# Shaping an antibody against a DUF4286 family protein

A tryptophan on a helix is the landmark of this site on a bacterial DUF4286 family protein. The site also offers small hydrophobic side chains, several acids, an arginine and a loop tyrosine.

Target sequence: MSDLPEHMLIVTARVDPSVESEWNHWYDAVHLPEILDCPGFLDARRYVTAFDGQREYVTVYRLASPTALDGEIFNARRGWYQFAAHVTATVRAFTALKMETGS

Starting antibody Fv: VH: EVQLVQSGAEVKKPGASVKVSCKASGYTNTSRLSHWVRQAPGQGLEWMGRILLLDGSTNYAQKFQGRVTMTRDTSISTAYMELSRLRSDDTAVYYCARSIEEYWGQGTLVTVSS VL: QSVLTQPPSVSEAPRQRVTISCSGSSSNIGVYGVHWYQQLPGKAPKLLIYYDNKRAAGVSDRFSGSKSGTSASLAISGLQSEDEADYYCAAWDYKLYGWVFGGGTKLTVL

Folding the sequences together gives this model.
Amino acid sequence: MSDLPEHMLIVTARVDPSVESEWNHWYDAVHLPEILDCPGFLDARRYVTAFDGQREYVTVYRLASPTALDGEIFNARRGWYQFAAHVTATVRAFTALKMETGS
Amino acid sequence: EVQLVQSGAEVKKPGASVKVSCKASGYTNTSRLSHWVRQAPGQGLEWMGRILLLDGSTNYAQKFQGRVTMTRDTSISTAYMELSRLRSDDTAVYYCARSIEEYWGQGTLVTVSS
Amino acid sequence: QSVLTQPPSVSEAPRQRVTISCSGSSSNIGVYGVHWYQQLPGKAPKLLIYYDNKRAAGVSDRFSGSKSGTSASLAISGLQSEDEADYYCAAWDYKLYGWVFGGGTKLTVL
């Protein structure tokens, strides 16, 4: 079992096609590095799917702990800014589901 | 209180290199993102690039590609910018900044003269 | 020259209002947020406004920003002598894949 996160933040997003390219450029070049600079954010990867002509994007952030989301820096940097009217998103934190192991 | 403290002024000859440091102090000094911006005498601001100190990844402005190298030492919360093959028009104050909405360093004057 | 265009100088009387313009293109201001910096004489730049109209922490509500199309404006009301400074706009540019600045505007309070 490689490198699946113990704690993660999942961001799903749909974006108006009229600004999709510009949003992706900004997200990758500007926003993602800014969020990864926040305390408790360890790594991230972006994913995309498309069907029926619609794209949905997912960002998975690896967190050191759920308390990463309480930080002042993260809460100052989060959001879609110039793209807010064009993006519909959900943001949820998850912790790995503990399963009993044989001892 | 957070401060970015830069290394002192330097005088260089054309063709030399200069390496400017930027040390973060104050709160938890993870020093993760460092932009570098310069300002020639009497001129405006010019973005040179940035480094993400977490993984060392860089993005350099095209004008400086091939002459600038940004590095870091996370153990002392310090970012570095090195500019090689200096010319007289590289004379400027060089600033570090941590993200667009955070603190800027005090600036480092680099003078390039023969 | 600078990628973003600002007037070289503006002036206005104390207690009055001044605006500083910033003109760009579709590859920067047309699609990305505009940020404004104040640079007091002999000092490093300080962020005032980010993403068009959001004030940085500790910045007076006398400062406000707006954007329309490929142009942006910084407004300063209730002018005080300590507002004398150079003001710069900045934005991301997707064609240059980097940050671009305006040439700066020197504000004089008469």

All structures and outcomes here are computed, not measured. Numbering is sequential along each chain. Antibody residues are marked heavy or light, and unmarked residues belong to the target.

In the starting model, heavy R32 and L33 meet target D37, while light Y32 and Y51 lie against the tryptophan, W26. Each candidate is compared with its parent, the best design so far.

## Candidate 1

Problem: What follows from heavy L33Y in CDR-H1 and heavy I100R in CDR-H3?

Solution: The candidate is a far poorer predicted binder. In the parent, heavy L33 rests against E34 and D37, and heavy I100 grazes E34. The larger replacements may crowd this helix, but no reliable pose emerges to show it.

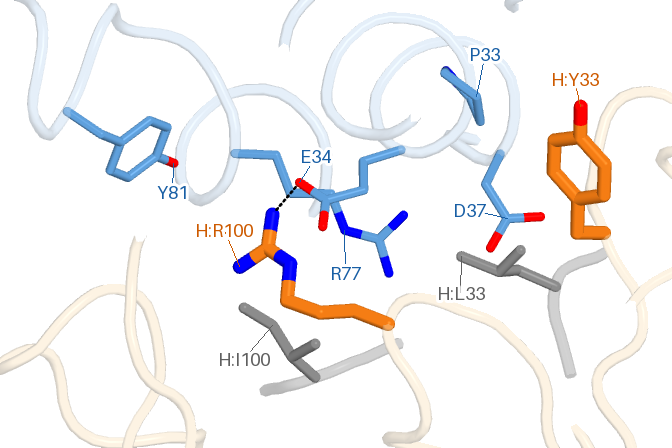
Heavy L33Y and I100R near target E34 and D37, with old side chains gray, new ones orange and target residues blue. Only one of the repeated predictions is pictured each time, with dashes for its possible hydrogen bonds; the text goes by what most predictions agree on, which may be fewer bonds.

## Candidate 2

Problem: How does the antibody fare with heavy E101I in CDR-H3 and light Y32W in CDR-L1?

Solution: It becomes a much poorer predicted binder, with uncertain placement. Heavy E101 sits near the like-charged E34, so removing its charge looks harmless. Light Y32, however, contacts E22, W26 and F83 and hydrogen-bonds to the E22 backbone, a fit that tryptophan may not reproduce.

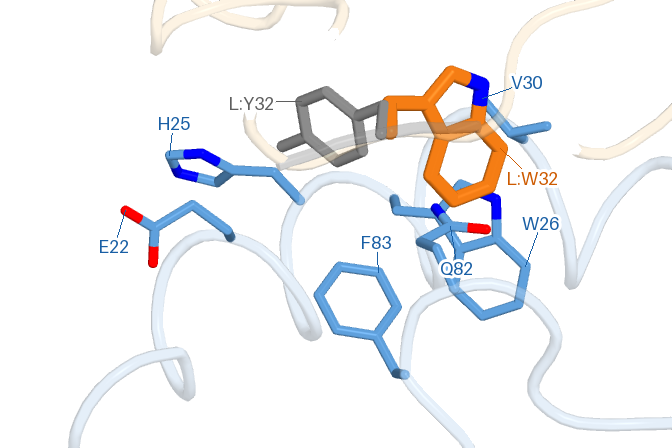
Light Y32W among target E22, W26 and F83.

## Candidate 3

Problem: What do heavy L33I and, in CDR-H2, heavy R50Y change?

Solution: Predicted binding is about the same, so the parent stays. Isoleucine keeps the packing against D37 but loses the backbone hydrogen bond and the E34 contact. Tyrosine bonds to the A29 backbone, which arginine only brushes, and heavy L52 settles against P33. Gains and losses may cancel.

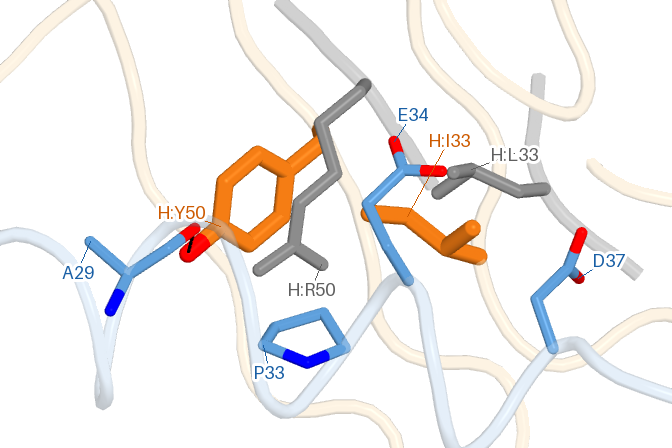
Heavy L33I and R50Y beside target A29, P33 and D37.

## Candidate 4

Problem: What is the effect of heavy L54V in CDR-H2 with light Y32A?

Solution: A far poorer predicted binder results, without a dependable pose. Heavy L54 only skims L36 and L42, so the likelier cause is light Y32A, which strips away a hydrogen-bonding ring lying against W26.

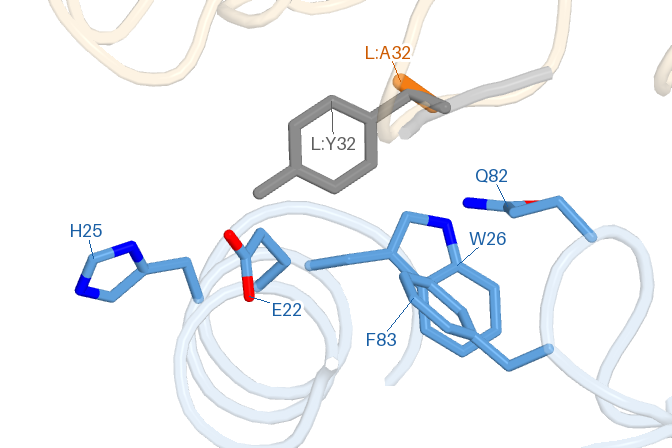
Light Y32A with target E22, W26 and F83.

## Candidate 5

Problem: Where do heavy R50K and, in CDR-H3, heavy S99T lead?

Solution: They give a much poorer predicted binder that cannot be placed reliably. Heavy R50 makes slight contact with A29 and P33, while heavy S99 hydrogen-bonds to E34. Threonine's extra methyl might disturb that bond, though neither replacement is tested alone.

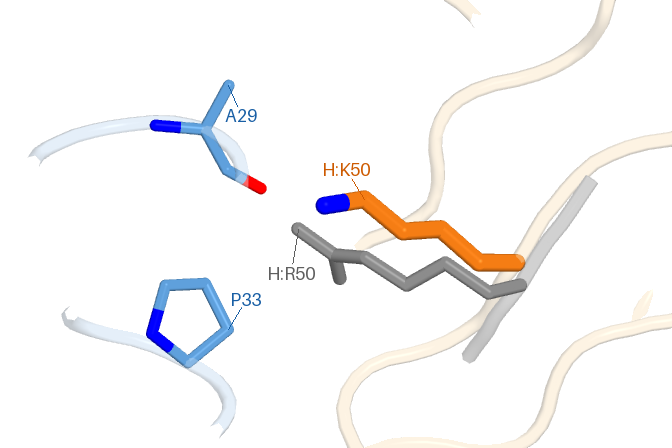
Heavy R50K near target A29 and P33.

## Candidate 6

Problem: What comes of heavy E101D with light Y97L in CDR-L3?

Solution: This is a comparable predicted binder, and it is not kept. The shorter acid trades an unfavorable neighbor, E34, for a salt bridge with R77. Leucine loses the tyrosine's contact with A29, perhaps offsetting that gain.

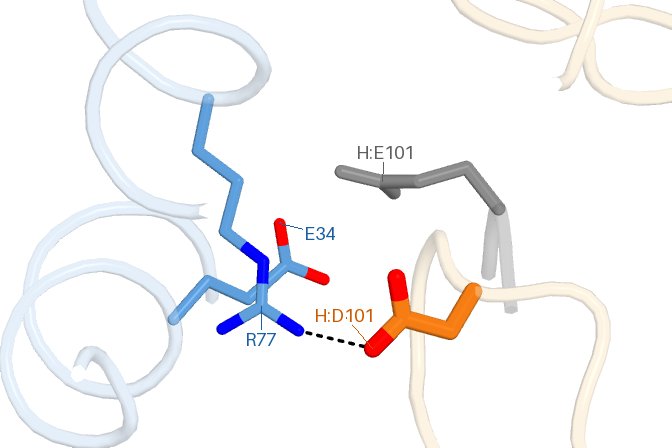
Heavy E101D with target E34 and R77.

## Candidate 7

Problem: How do heavy Y27G in CDR-H1 and heavy S99E play out?

Solution: The pair makes a far poorer predicted binder with no settled pose. Heavy Y27 scarcely reaches I73, although glycine could loosen its loop. Heavy S99E puts an acid where serine bonds to E34, plausibly causing repulsion.

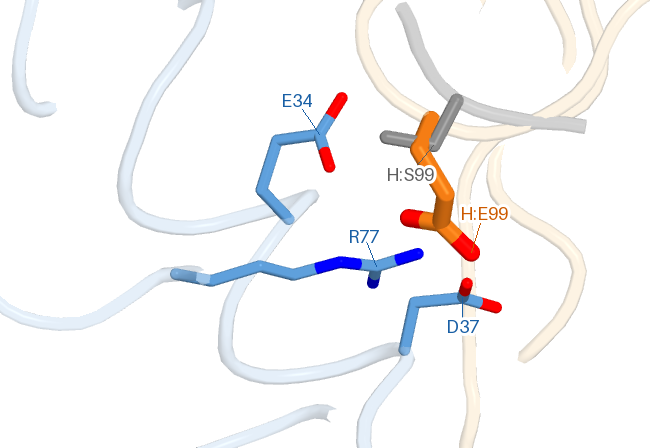
Heavy S99E near target E34, D37 and R77.

## Candidate 8

Problem: What happens with heavy L52F and L54K, both in CDR-H2?

Solution: The candidate is a better predicted binder and becomes the parent. Both leucines only graze the target, whereas phenylalanine lies against P33 and lysine forms a salt bridge with D43. Aromatic rings suit proline and positive charge suits an acid, so either could help.

Elsewhere, heavy R50 and light Y50 gain hydrogen bonds to the backbones of A29 and A76 respectively, while heavy L33 leaves E34.

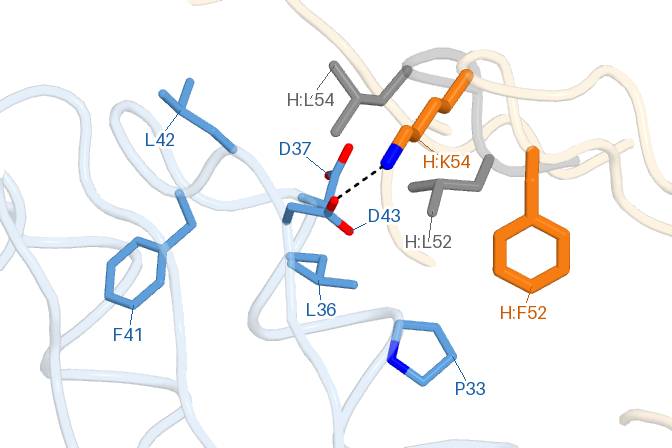
Heavy L52F and L54K beside target P33, L36 and D43.

## Candidate 9

Problem: What do heavy Y103D in CDR-H3, light V31Y in CDR-L1 and light Y51F in CDR-L2 produce?

Solution: They produce a much poorer predicted binder of uncertain pose. In the parent, heavy Y103 touches I73, light V31 touches E22, and light Y51 contacts W26, Y81 and Q82. Phenylalanine lacks the hydroxyl for tyrosine's hydrogen bond to W26, but any of the three could be responsible.

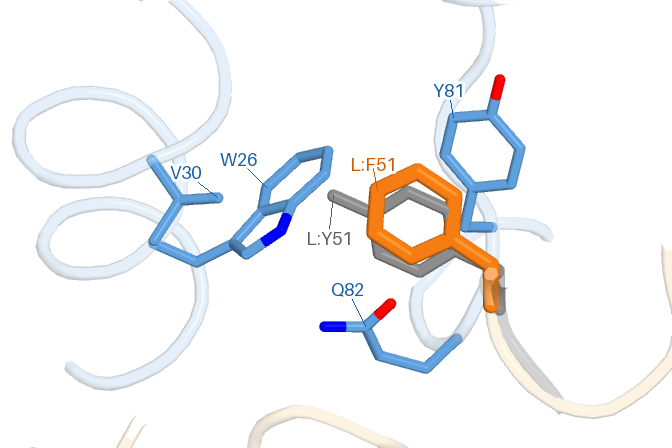
Light Y51F among target W26, Y81 and Q82.

## Candidate 10

Problem: How does the design respond to heavy R32S in CDR-H1, heavy D55N in CDR-H2 and light V31T?

Solution: It is a far poorer predicted binder and has no trustworthy pose. Here heavy R32 hydrogen-bonds to D37 and the backbones of L36 and L42, a span serine probably cannot cover in this parent. Heavy D55 has no lasting contact, and light V31 meets E22. The effects cannot be separated.

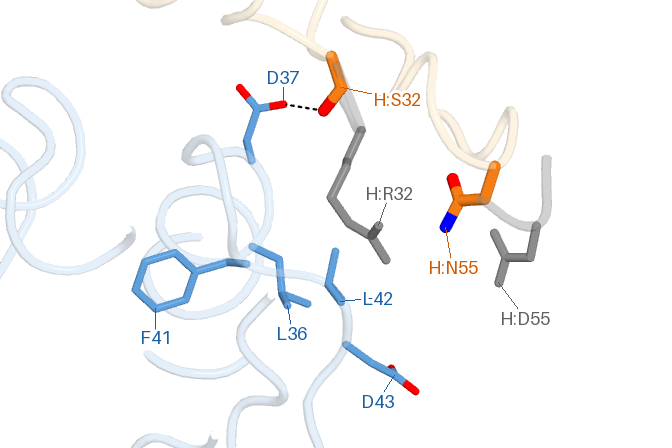
Heavy R32S and D55N with target L36, D37 and L42.

## Candidate 11

Problem: What results from heavy S31L in CDR-H1 and light Y50M in the framework?

Solution: Predicted binding hardly moves, and the parent stays. Leucine, like serine, only brushes D37. Methionine loses the bond to the A76 backbone but still rests against Y81, suggesting that packing suffices here.

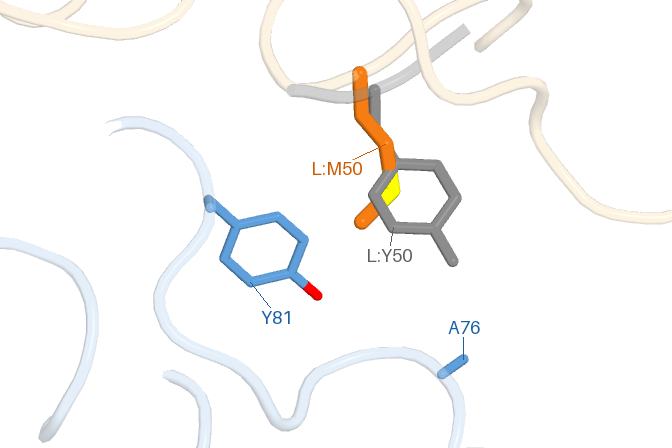
Light Y50M beside target A76 and Y81.

## Candidate 12

Problem: What about heavy L33E, heavy E102W in CDR-H3 and light W99V in CDR-L3?

Solution: Together they make a much poorer predicted binder, with its placement unresolved. An acid replaces the leucine against P33 and D37, heavy E102's salt bridge to R77 becomes impossible, and the ring touching V30 is removed. Each is a plausible cost.

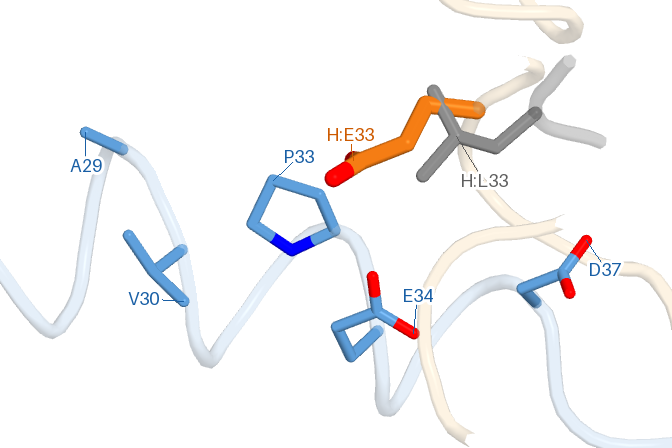
Heavy L33E near target P33, E34 and D37.

## Candidate 13

Problem: What follows from heavy S31N, S57R and I100S, one in each heavy CDR?

Solution: A better predicted binder emerges, and all three carry forward. Where serine grazes D37, heavy N31 nestles against L36 and L42 and bonds to the F41 and L42 backbones, a role suited to an amide. Heavy S100 meets E34 more closely than isoleucine does, while heavy position 57 has no steady contact before or after.

Heavy N29 also gains bonds to the D37 and C38 backbones, as heavy R32 loses its D37 bond and heavy L33 its packing. CDR-H1's new grip may explain the gain, but no replacement is isolated.

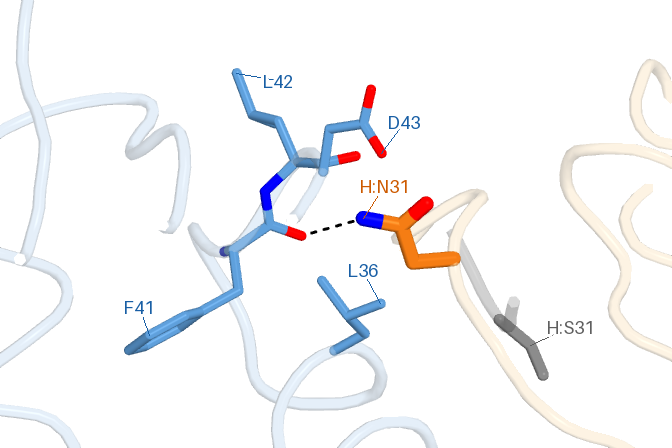
Heavy S31N with target L36, F41 and L42.

## Candidate 14

Problem: How does heavy R32S fare alongside light W92F in CDR-L3?

Solution: This is a better predicted binder and the new parent. Heavy R32 now only skims D37, as does serine, which may explain the contrast with candidate 10. Light F92 retains V30 but gives up tryptophan's A29 contact and H25 hydrogen bond.

The pose shifts, bringing heavy L33 against P33, E34 and D37. Heavy N29 releases C38, heavy S100 leaves E34, and light V31 leaves E22. The benefit may lie in this overall reseating.

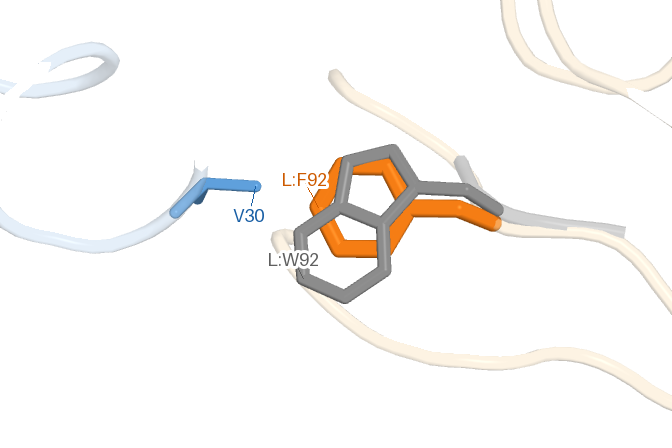
Light W92F beside target V30.

## Candidate 15

Problem: What is the effect of heavy N29S in CDR-H1 with heavy E101D?

Solution: The result is a far poorer predicted binder. Serine loses asparagine's hydrogen bond to the D37 backbone and merely brushes L36 and D37. Neither acid at heavy position 101 holds a steady contact, and candidate 6 tolerates the same swap, so the lost bond is the likelier cause.

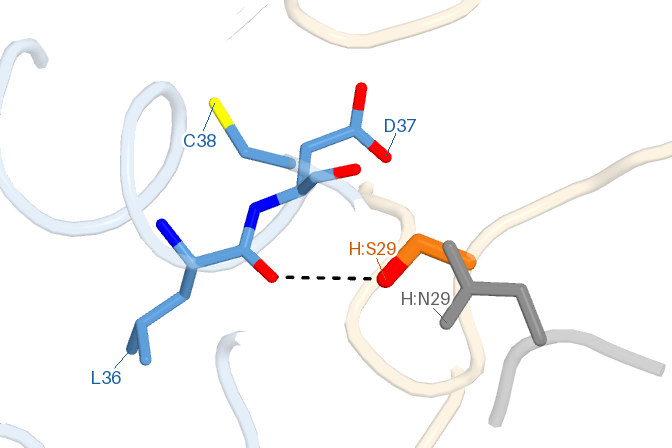
Heavy N29S near target L36, D37 and C38.

## Candidate 16

Problem: Where do heavy S32I and, in CDR-L3, light Y94W lead?

Solution: They yield a similar predicted binder, and neither is kept. Isoleucine grazes D37 just as serine does, and either aromatic ring rests against Q82.

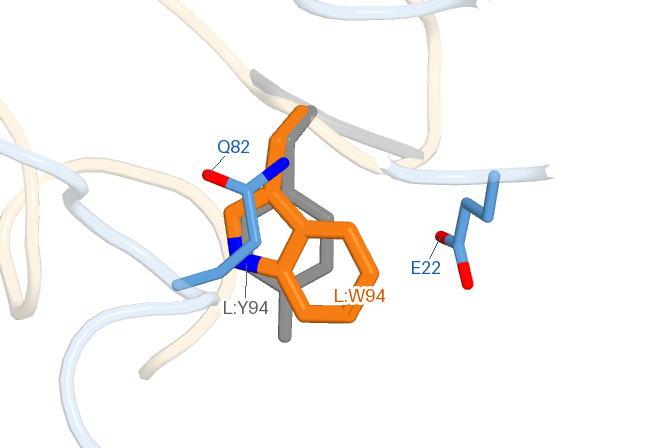
Light Y94W with target E22 and Q82.

## What the target wants

Candidate 14 is the best overall, a far better predicted binder than the start, with a confidently modelled interface. It carries heavy S31N, R32S, L52F, L54K, S57R and I100S, plus light W92F.

Final sequence: VH: EVQLVQSGAEVKKPGASVKVSCKASGYTNTNSLSHWVRQAPGQGLEWMGRIFLKDGRTNYAQKFQGRVTMTRDTSISTAYMELSRLRSDDTAVYYCARSSEEYWGQGTLVTVSS VL: QSVLTQPPSVSEAPRQRVTISCSGSSSNIGVYGVHWYQQLPGKAPKLLIYYDNKRAAGVSDRFSGSKSGTSASLAISGLQSEDEADYYCAAFDYKLYGWVFGGGTKLTVL

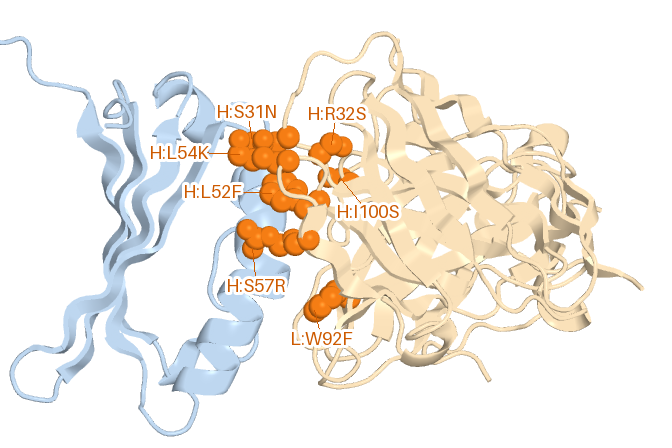
The final complex, with the target pale blue, the binder pale orange and side chains that differ from the start as orange spheres.

The predictions favor polar side chains that reach the target's backbone. Heavy N29 bonds to that of D37, and heavy N31 to those of L36, F41 and L42. The arginines heavy R50 and R57 do likewise at A29 and D28. Hydrophobic packing complements these bonds, with heavy L33 against P33, E34 and D37, and heavy F52 against P33 and L36. Heavy K54's salt bridge is absent from the final interface, so its lasting value is uncertain.

On the light chain, the predictions favor aromatics, especially tyrosines that both pack and hydrogen-bond. In the final pose, light Y32 bonds to W26 and Q82, light Y50 to E72, and light Y51 to R77, which the small heavy S100 also engages. Light F92 and Y97 cover V30.

Because replacements come in groups, the cautions are inferences. The predictions disfavor shortening heavy N29, putting a ring or an acid at heavy L33, enlarging heavy S99, and giving up the tyrosines at light positions 32 and 51.